# Nanobody design against an archaeal cobalt-precorrin-7 (C5)-methyltransferase

Target sequence: MVTPEAAQTIRQAKLVYGSPRAIGLAGEHICCEARAIEDYGRIHELPSDAVVLSTGDPNLSGLGKFAGPDDVVIPGISSLQVACARMKVDLTDIVVVNAHGRNPKPAAVKFRLAITSGSTVFLLPSPNFGVDEVVSILESIRLDVPIAVFEKLGYPDEHVKVGTLEKPPRLASQLHCMIVGPALENDLNI

Starting nanobody (VHH): QVQLVESGGGLVQAGGSLRLSCAASGLPFRNYRMGWFRQAPGKEREFVAAITYNGKTKYADSVKGRFTISRDNSKNTQYLQMNSLKPEDTAVYYCAAIRFGSKKVTENIDYWGQGTQVTVSS

Folding the sequences together gives this model.
């Protein structure tokens, strides 16, 4: 989903850089040459008037971390915002945990700390830290809070599954993100 | 050691109001739903109200519109505001700490308080 500000910035660009996916998603707004990013470590060497695309929001595990002092970061609609909208969870109730990367330990520590203090967690998972690892942590602290998993969030074939420790949600495709915690509880069974 | 300590009970005339409090210690309060149950002489303990961490509530039909449950997570305390009291509300009121889960509220209680007497005179 592209905001009006982002769409206008892209339409006015003289040169656009991005991943093949980001270029495809923004395609209807691109009015100039679009080039793939070849070296993410050298983003700062791109022309000062080029627009660099980041999917979702640049500051949620996106390319915003590469912005220099003179660069302008244009906000987008993040998977955090979309997931919380689907589950009707207030963003102020959320602790964000990013497990992207090779080592799952920092994410596991942050997840454990947040969940044991009663917070609800939005998780960007990795192959090394997903549903099984979340379930294992919740079992170890005997905390049976709801677990929501999201597949293809924001696409027409989006799927949301909610489960518990006793019946964890099962995935049909690649896990996009998760919400875990007490803010997911919608009703009380008497 | 977990403790749930009720206060605020007493004698009140019909139509009156009372506010019950339950202070919790020794448990991770934010990880519990909280509830109130009551037991009249010669009757079984019955559900009155429950509240989730994020403030969603459920009430027994007999108290809907008259009782309001609330919680203050910063003080580890829950409350029951009881308005328009009736003689039928006379009971010992118990605080309950209810574990999260898919089971019924009445089947998931980890801890009970000692109870506080509420007596409504006609």
């Amino acid at each position: 989903m592209v905001t009006p500000e982002a769409a206008q910035t892209i339409r006015q660009a003289k040169l656009v850089y991005g991943s093949p996916r980001a270029i495809g998603l923004a395609g209807e707004h691109i009015c100039c040459e679009a080039r793939a990013i070849e070296d993410y470590g050298r983003i700062h060497e791109l022309p000062s008037d080029a627009v660099v695309l980041s999917t979702g929001d640049p500051n949620l595990s996106g390319l915003g971390k590469f912005a220099g002092p003179d660069d302008v970061v244009i906000p987008g609609i993040s998977s955090l915002q979309v997931a919380c909208a689907r589950m009707k969870v207030d963003l102020t109730d959320i602790v964000v945990v990013n497990a992207h990367g090779r080592n799952p330990k920092p994410a596991a520590v942050k997840f454990r700390l947040a969940i044991t203090s009663g917070s609800t967690v939005f998780l960007l998972p990795s192959p090394n830290f997903g549903v099984d690892e979340v379930v294992s942590i919740l079992e170890s602290i005997r905390l049976d809070v709801p677990i929501a998993v999201f597949e293809k969030l924001g696409y027409p074939d989006e799927h949301v599954k909610v489960g518990t420790l006793e019946k964890p949600p099962r995935l049909a495709s690649q896990l996009h993100c998760m919400i875990v915690g007490p803010a997911l509880e919608n009703d009380l069974n008497i | 050691q977990v403790q749930l300590v009720e206060s605020g009970g007493g004698l009140v005339q019909a139509g009156g109001s009372l506010r019950l409090s339950c202070a919790a210690s020794g448990l991770p309060f934010r990880n519990y739903r909280m509830g109130w149950f009551r037991q009249a002489p010669g009757k079984e303990r019955e559900f009155v109200a429950a509240i989730t961490y994020n403030g969603k509530t459920k009430y027994a039909d007999s108290v809907k519109g008259r009782f309001t449950i609330s919680r203050d997570n910063s003080k580890n305390t829950q409350y029951l505001q009881m308005n328009s009291l009736k003689p039928e509300d006379t009971a010992v009121y118990y605080c309950a700490a209810i574990r999260f889960g898919s089971k019924k509220v009445t089947e998931n209680i980890d801890y009970w308080g000692q109870g506080t007497q509420v007596t409504v005179s006609s």

The modelled site centred on the methyltransferase's C-terminal tail, Glu185 to Ile190. The nanobody's Arg33 formed a salt bridge with target Glu185, its Val105 paired backbone to backbone with target Asn189, and several of its side chains lay against target Leu188 and Ile190. Residues are numbered sequentially along each chain, without an antibody numbering scheme.

All structures and binding effects here were computed, not observed. Each mutant was compared with its parent, the best design up to that point, and every change was made in the nanobody.

## CDR2 and the base of CDR3

T52R was predicted to reduce target engagement relative to the parent. In CDR2, Thr52 had rested against target Glu185 and Leu188, whereas the arginine mutant had no reliable bound arrangement. A nearby glutamate might seem to invite a positive charge, but the long side chain may have been hard to fit beside the tail.

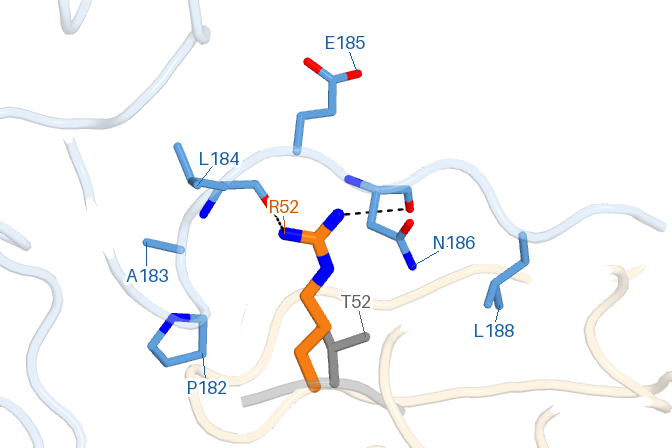
T52R near target Glu185, Asn186 and Leu188, with the old side chain in gray, the new one in orange and target residues in blue. These views use one predicted model apiece and draw its polar contacts as dashes; the text goes by what most predictions agree on, which may be fewer bonds.

Incorporating I109P was expected to lower affinity. Ile109, near the end of CDR3, had no persistent contact with the target, yet the mutant could not be placed with confidence. Proline restricts the backbone and lacks an amide hydrogen, so it may have disturbed the shape of the loop.

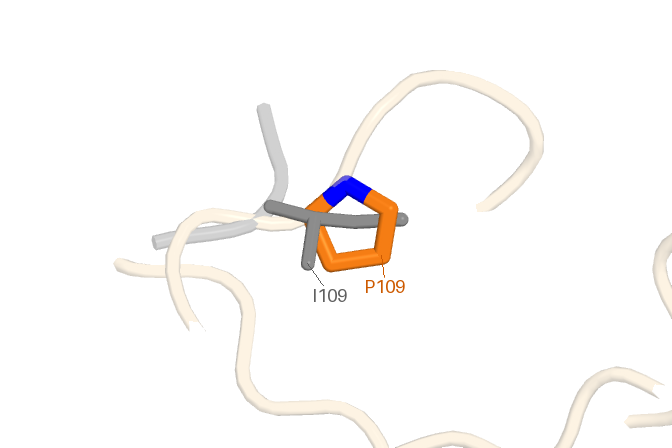
I109P, with no target residue close enough to be drawn.

The modelled interface after Y53D was plausibly less stable. The CDR2 residue Tyr53 had lain against target Pro182, and with aspartate the binding geometry became uncertain. Aromatic rings pair well with proline, and a small carboxylate probably could not replace that surface.

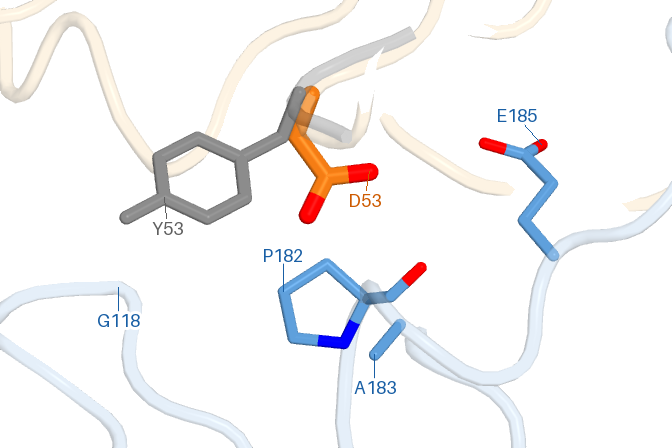
Y53D near target Gly118, Pro182, Ala183 and Glu185.

Y53E also reduced predicted engagement. Glutamate reaches farther than aspartate, but it too gave no dependable complex. Both results were consistent with a need for the ring against target Pro182, although the added negative charge could have contributed.

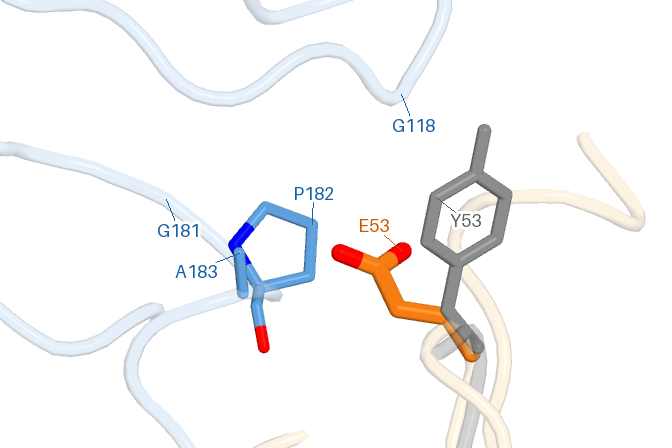
Y53E near target Gly118, Pro182 and Ala183.

## CDR1 and its neighbouring loops

Incorporating P28I+M34S+V105I weakened predicted binding. Pro28 and Met34 in CDR1 had no lasting target contacts, while Val105 in CDR3 touched target Leu188 and hydrogen-bonded through its backbone to Asn189. The mutant's position on the target was unresolved, and the loss could not be assigned to any one change.

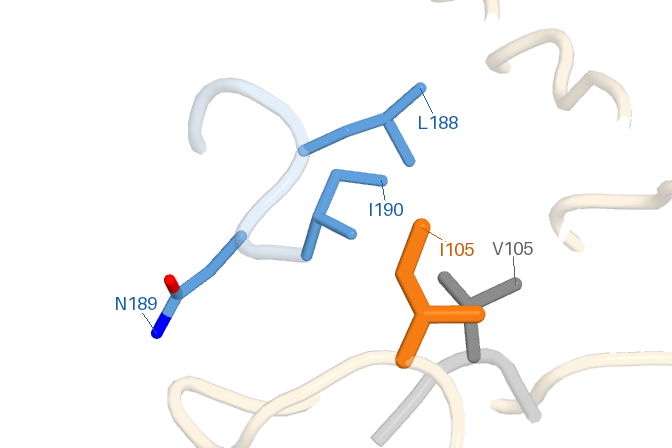
V105I beside target Leu188, Asn189 and Ile190.

After Y32R, the modelled interface was plausibly more stable, and this mutant became the parent. Neither tyrosine nor arginine at this CDR1 position touched the target consistently, but the neighbours shifted. Nanobody Asn31 moved from target Leu143 to Val145 and Pro182, Arg33 gained a hydrogen bond to the backbone of target Asp187, and Thr52 lost contact with target Glu185. The benefit therefore appeared indirect, perhaps through a reseating of CDR1 or a better charge match to this acidic region.

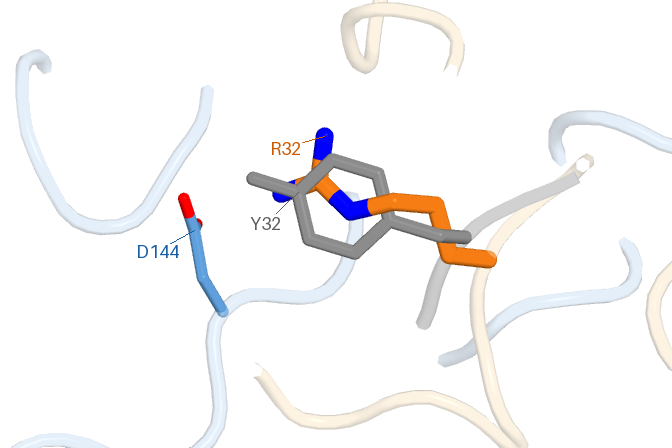
Y32R near target Asp144.

Predicted engagement fell sharply with R30K+R33Y+G101F, and no credible complex emerged. Arg30 had only grazed target Ser117 and Gly118. Arg33, however, had supplied the salt bridge to target Glu185 and the hydrogen bond to Asp187, and the backbone of Gly101 in CDR3 had also bonded to Glu185. Tyrosine cannot form that salt bridge, and phenylalanine adds bulk where there had been no side chain. Either could have disrupted the hold on Glu185, but their effects were not separated.

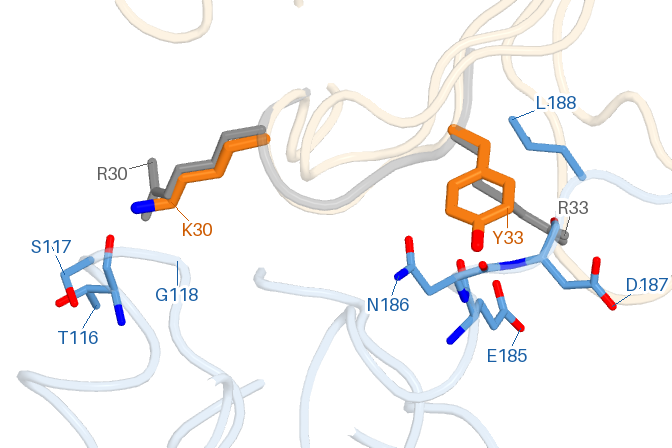
R33Y and R30K with target Thr116 to Gly118 and Glu185 to Leu188.

## CDR2 and CDR3 around the target's tail

Incorporating Y53I was expected to reduce affinity. In this parent, Tyr53 covered target Pro182, Ala183 and Asn186, while the isoleucine mutant lacked a well-defined placement. An uncharged replacement had now lost ground as the acids had. This suggested that tyrosine's flat ring, and perhaps its hydroxyl, mattered more than hydrophobicity alone.

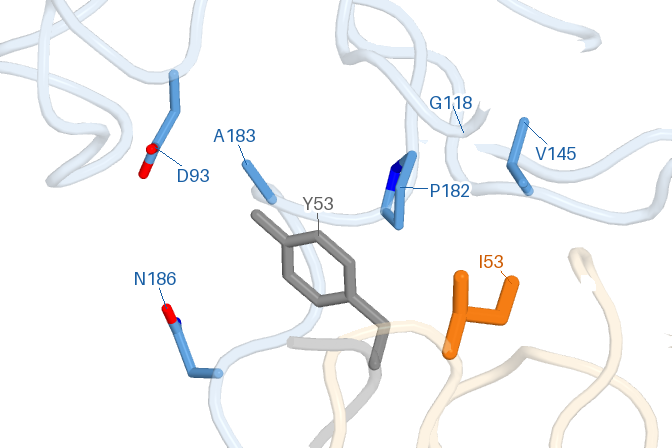
Y53I near target Asp93, Pro182, Ala183 and Asn186.

The interface computed for T52I+K103R+D110A was plausibly more stable, and all three changes were carried forward. Thr52 had hydrogen-bonded to target Asn186 and touched Leu188. Ile52 gave up that bond but fitted against Asn186, Asp187 and Leu188. In CDR3, Lys103 had merely brushed target Asn189, whereas Arg103 formed a salt bridge with target Glu166. Position 110 made no regular contact with either side chain.

Elsewhere, nanobody Arg32 gained a salt bridge to target Asp144, Arg30 met Ser117, and Lys56 bonded to the Asn186 backbone. Close contacts of nanobody Asn31, Arg33 and Phe100 with target Val145, Glu185 and Asp144, respectively, were lost. Isoleucine keeps threonine's compact, branched shape, which may explain why it was accommodated where arginine was not. The other changes could have improved the charge match, and none could be credited alone.

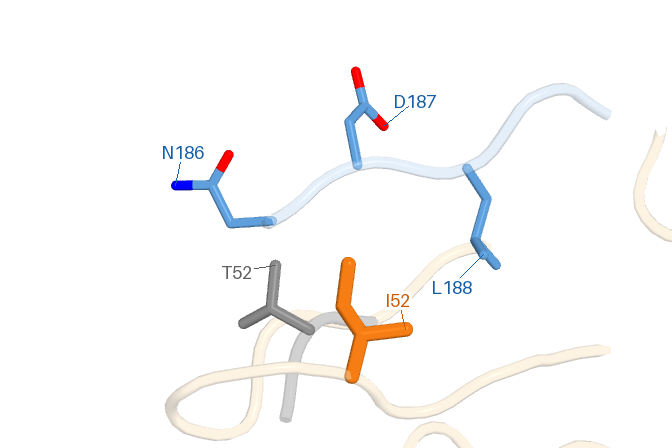
T52I against target Asn186, Asp187 and Leu188.

I98L reduced predicted engagement. Ile98 in CDR3 had touched target Leu188, and leucine did not maintain that contact. The backbone hydrogen bond to target Asn189 passed from nanobody Ser102 to Arg103, and the Arg32 salt bridge to target Asp144 disappeared. Since the two side chains differ only in branching, shape probably mattered here.

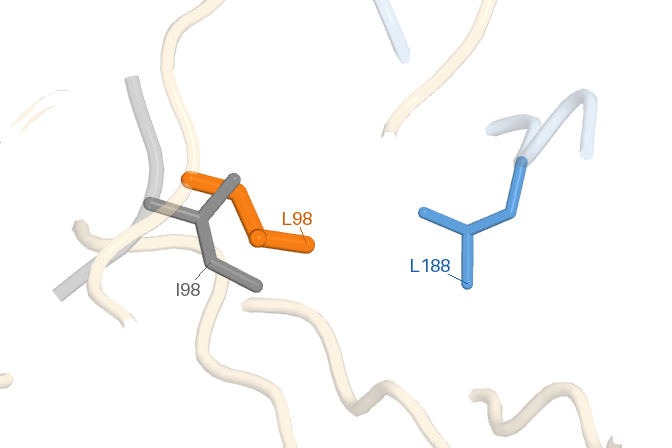
I98L near target Leu188.

## CDR3 backbone contacts and CDR1

Incorporating S102E+V105I+I109V was predicted to lower affinity greatly, and left no trustworthy bound model. Ser102 and Val105 had both hydrogen-bonded through their backbones to target Asn189, while Ile109 made no stable contact. Glutamate brought a longer, negative side chain toward an acidic tail, and isoleucine added bulk at position 105. V105I had now appeared in two weaker mutants, but never alone, so its role remained uncertain.

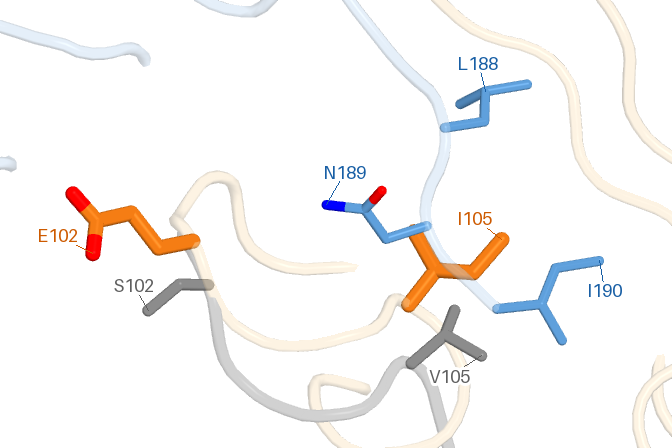
V105I and S102E with target Leu188, Asn189 and Ile190.

After G26R+G101S+K104I, the modelled interface was plausibly far less stable. Gly26 in CDR1 had made only glancing contact with target Arg142, Gly101 had bonded to target Glu185, and Lys104 had lain against target Ile190. The mutant found no convincing position. Arginine facing arginine, the loss of glycine's flexibility and the removal of a positive charge were all possible causes.

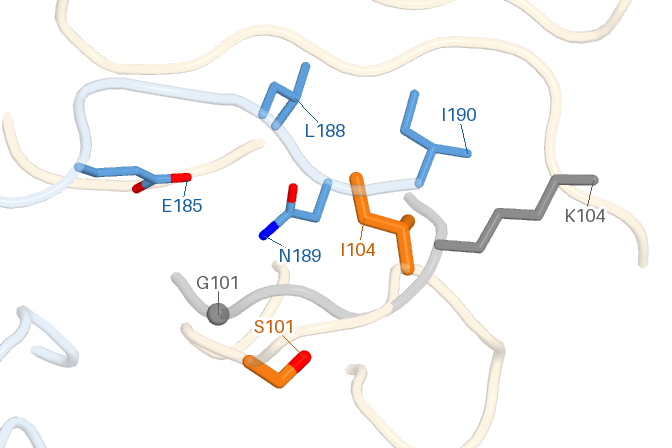
K104I and G101S with target Glu185 and Leu188 to Ile190.

G101K strongly reduced predicted engagement. The backbone bond from Gly101 to target Glu185 gave way to an ill-defined complex, even though lysine could in principle pair with glutamate. This single change showed that the position was sensitive in itself. Together with the phenylalanine and serine mutants, it suggested that the loop needed glycine's small size or unusual backbone freedom.

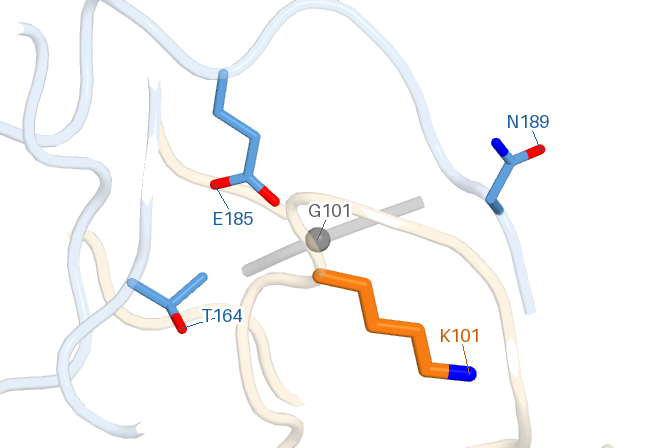
G101K near target Thr164, Glu185 and Asn189.

Incorporating S102I was expected to cause a large loss of affinity. Ser102 had reached target Asn189 through its backbone, and the isoleucine mutant could not be reliably positioned. The side chain was not close to the target, so a direct clash seemed unlikely. Larger residues, including the earlier glutamate, may instead have disfavoured the loop shape that presented this backbone.

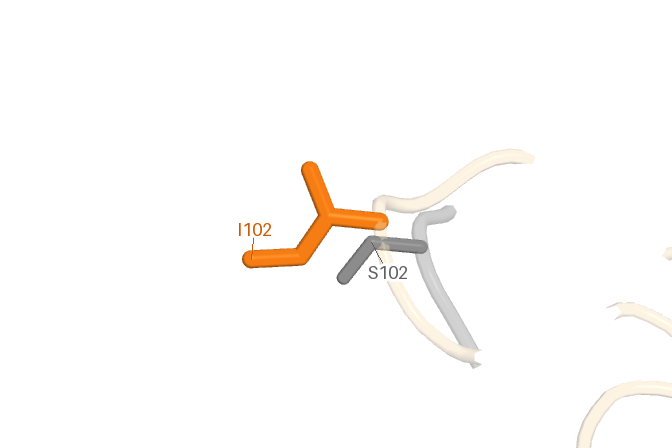
S102I, with no target residue within drawing range.

The modelled interface after M34S was plausibly far more stable, making this mutant the new parent. Neither Met34 nor Ser34 held a contact with the target. Nanobody Arg30 exchanged its contact with target Ser117 for a hydrogen bond to the Thr116 backbone, and Asn31 and Arg33 settled back against target Val145 and Glu185. The Arg32 salt bridge to target Asp144 and the Lys56 bond to the target Asn186 backbone were lost.

This position usually points into the nanobody core, so a smaller side chain may have let CDR1 reseat, although the contacts did not explain the size of the gain. M34S had also been part of a weaker triple mutant on a different parent, which showed how a combination could hide a useful change.

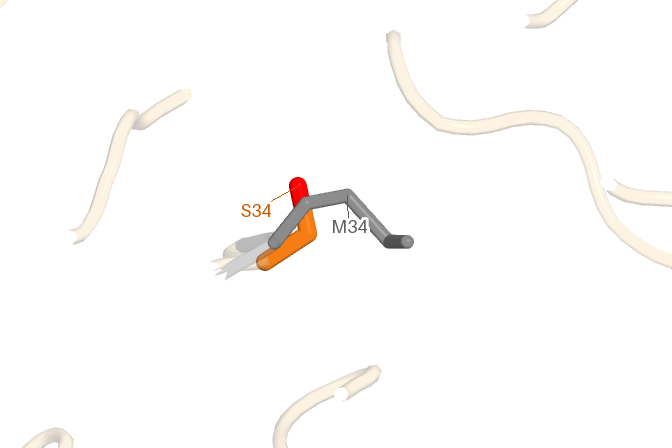
M34S, with no target residue near enough to appear.

T106L greatly reduced predicted engagement. Thr106 in CDR3 had rested on target Ile190, but leucine did not. Nanobody Lys58 also lost Ile190, and Lys104 lost both Asn189 and Ile190. New contacts from nanobody Arg33 to Ile190, Asn31 to Pro182 and Arg32 to Asp144 did not compensate. The larger side chain may have unsettled the cradle around the target's last residue.

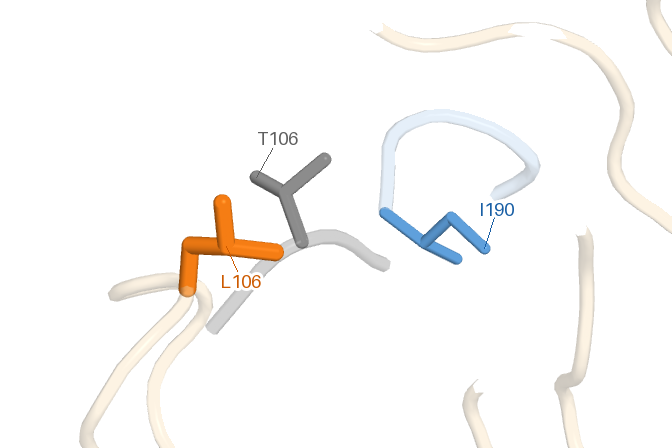
T106L near target Ile190.

## The overall interface

The best design carried Y32R+M34S+T52I+K103R+D110A. It was predicted to bind far better than the starting nanobody, with a confidently modelled interface.

Final nanobody: QVQLVESGGGLVQAGGSLRLSCAASGLPFRNRRSGWFRQAPGKEREFVAAIIYNGKTKYADSVKGRFTISRDNSKNTQYLQMNSLKPEDTAVYYCAAIRFGSRKVTENIAYWGQGTQVTVSS

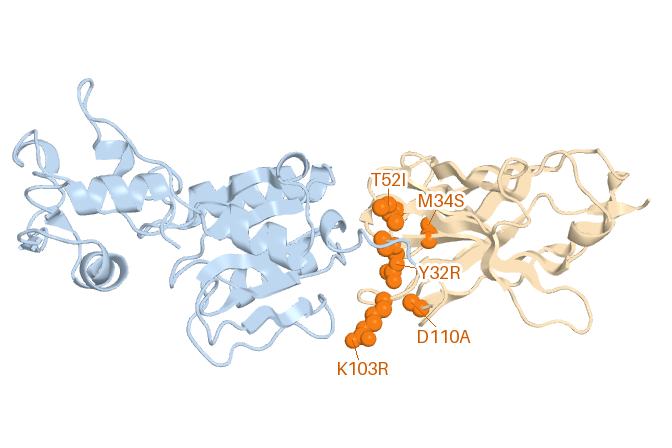
The whole final complex, with the target in pale blue, the nanobody in pale orange and side chains that differ from the start as orange spheres.

The predictions favoured a binder that held the target's tail along its length. At the acidic start of the tail, nanobody Arg33 supplied a positive charge for Glu185 and a hydrogen bond to the Asp187 backbone. Gly101 also bonded to Glu185, while the ring of Phe100 covered that residue and target Asp144, Val145, Pro146 and Thr164. Position 53 favoured tyrosine, which lay over target Pro182, Ala183 and Asn186 and hydrogen-bonded to Asp93.

At the hydrophobic end, the models favoured compact, branched side chains. Nanobody Ile52 and Val105 met target Leu188, with Val105 also pairing with the Asn189 backbone. Val105 and Thr106 joined Phe47, Lys58 and Lys104 around target Ile190. Away from direct contact, the predictions preferred Arg32 and Ser34, and retained Ile98 and Ser102.

They argued against replacing Gly101, enlarging positions 102 or 106, and putting arginine at 52, leucine at 98, proline at 109, or an acid or isoleucine at 53. Added hydrophobicity or an apparently complementary charge was not enough, and preserving the shape of the loops around the tail seemed to matter more.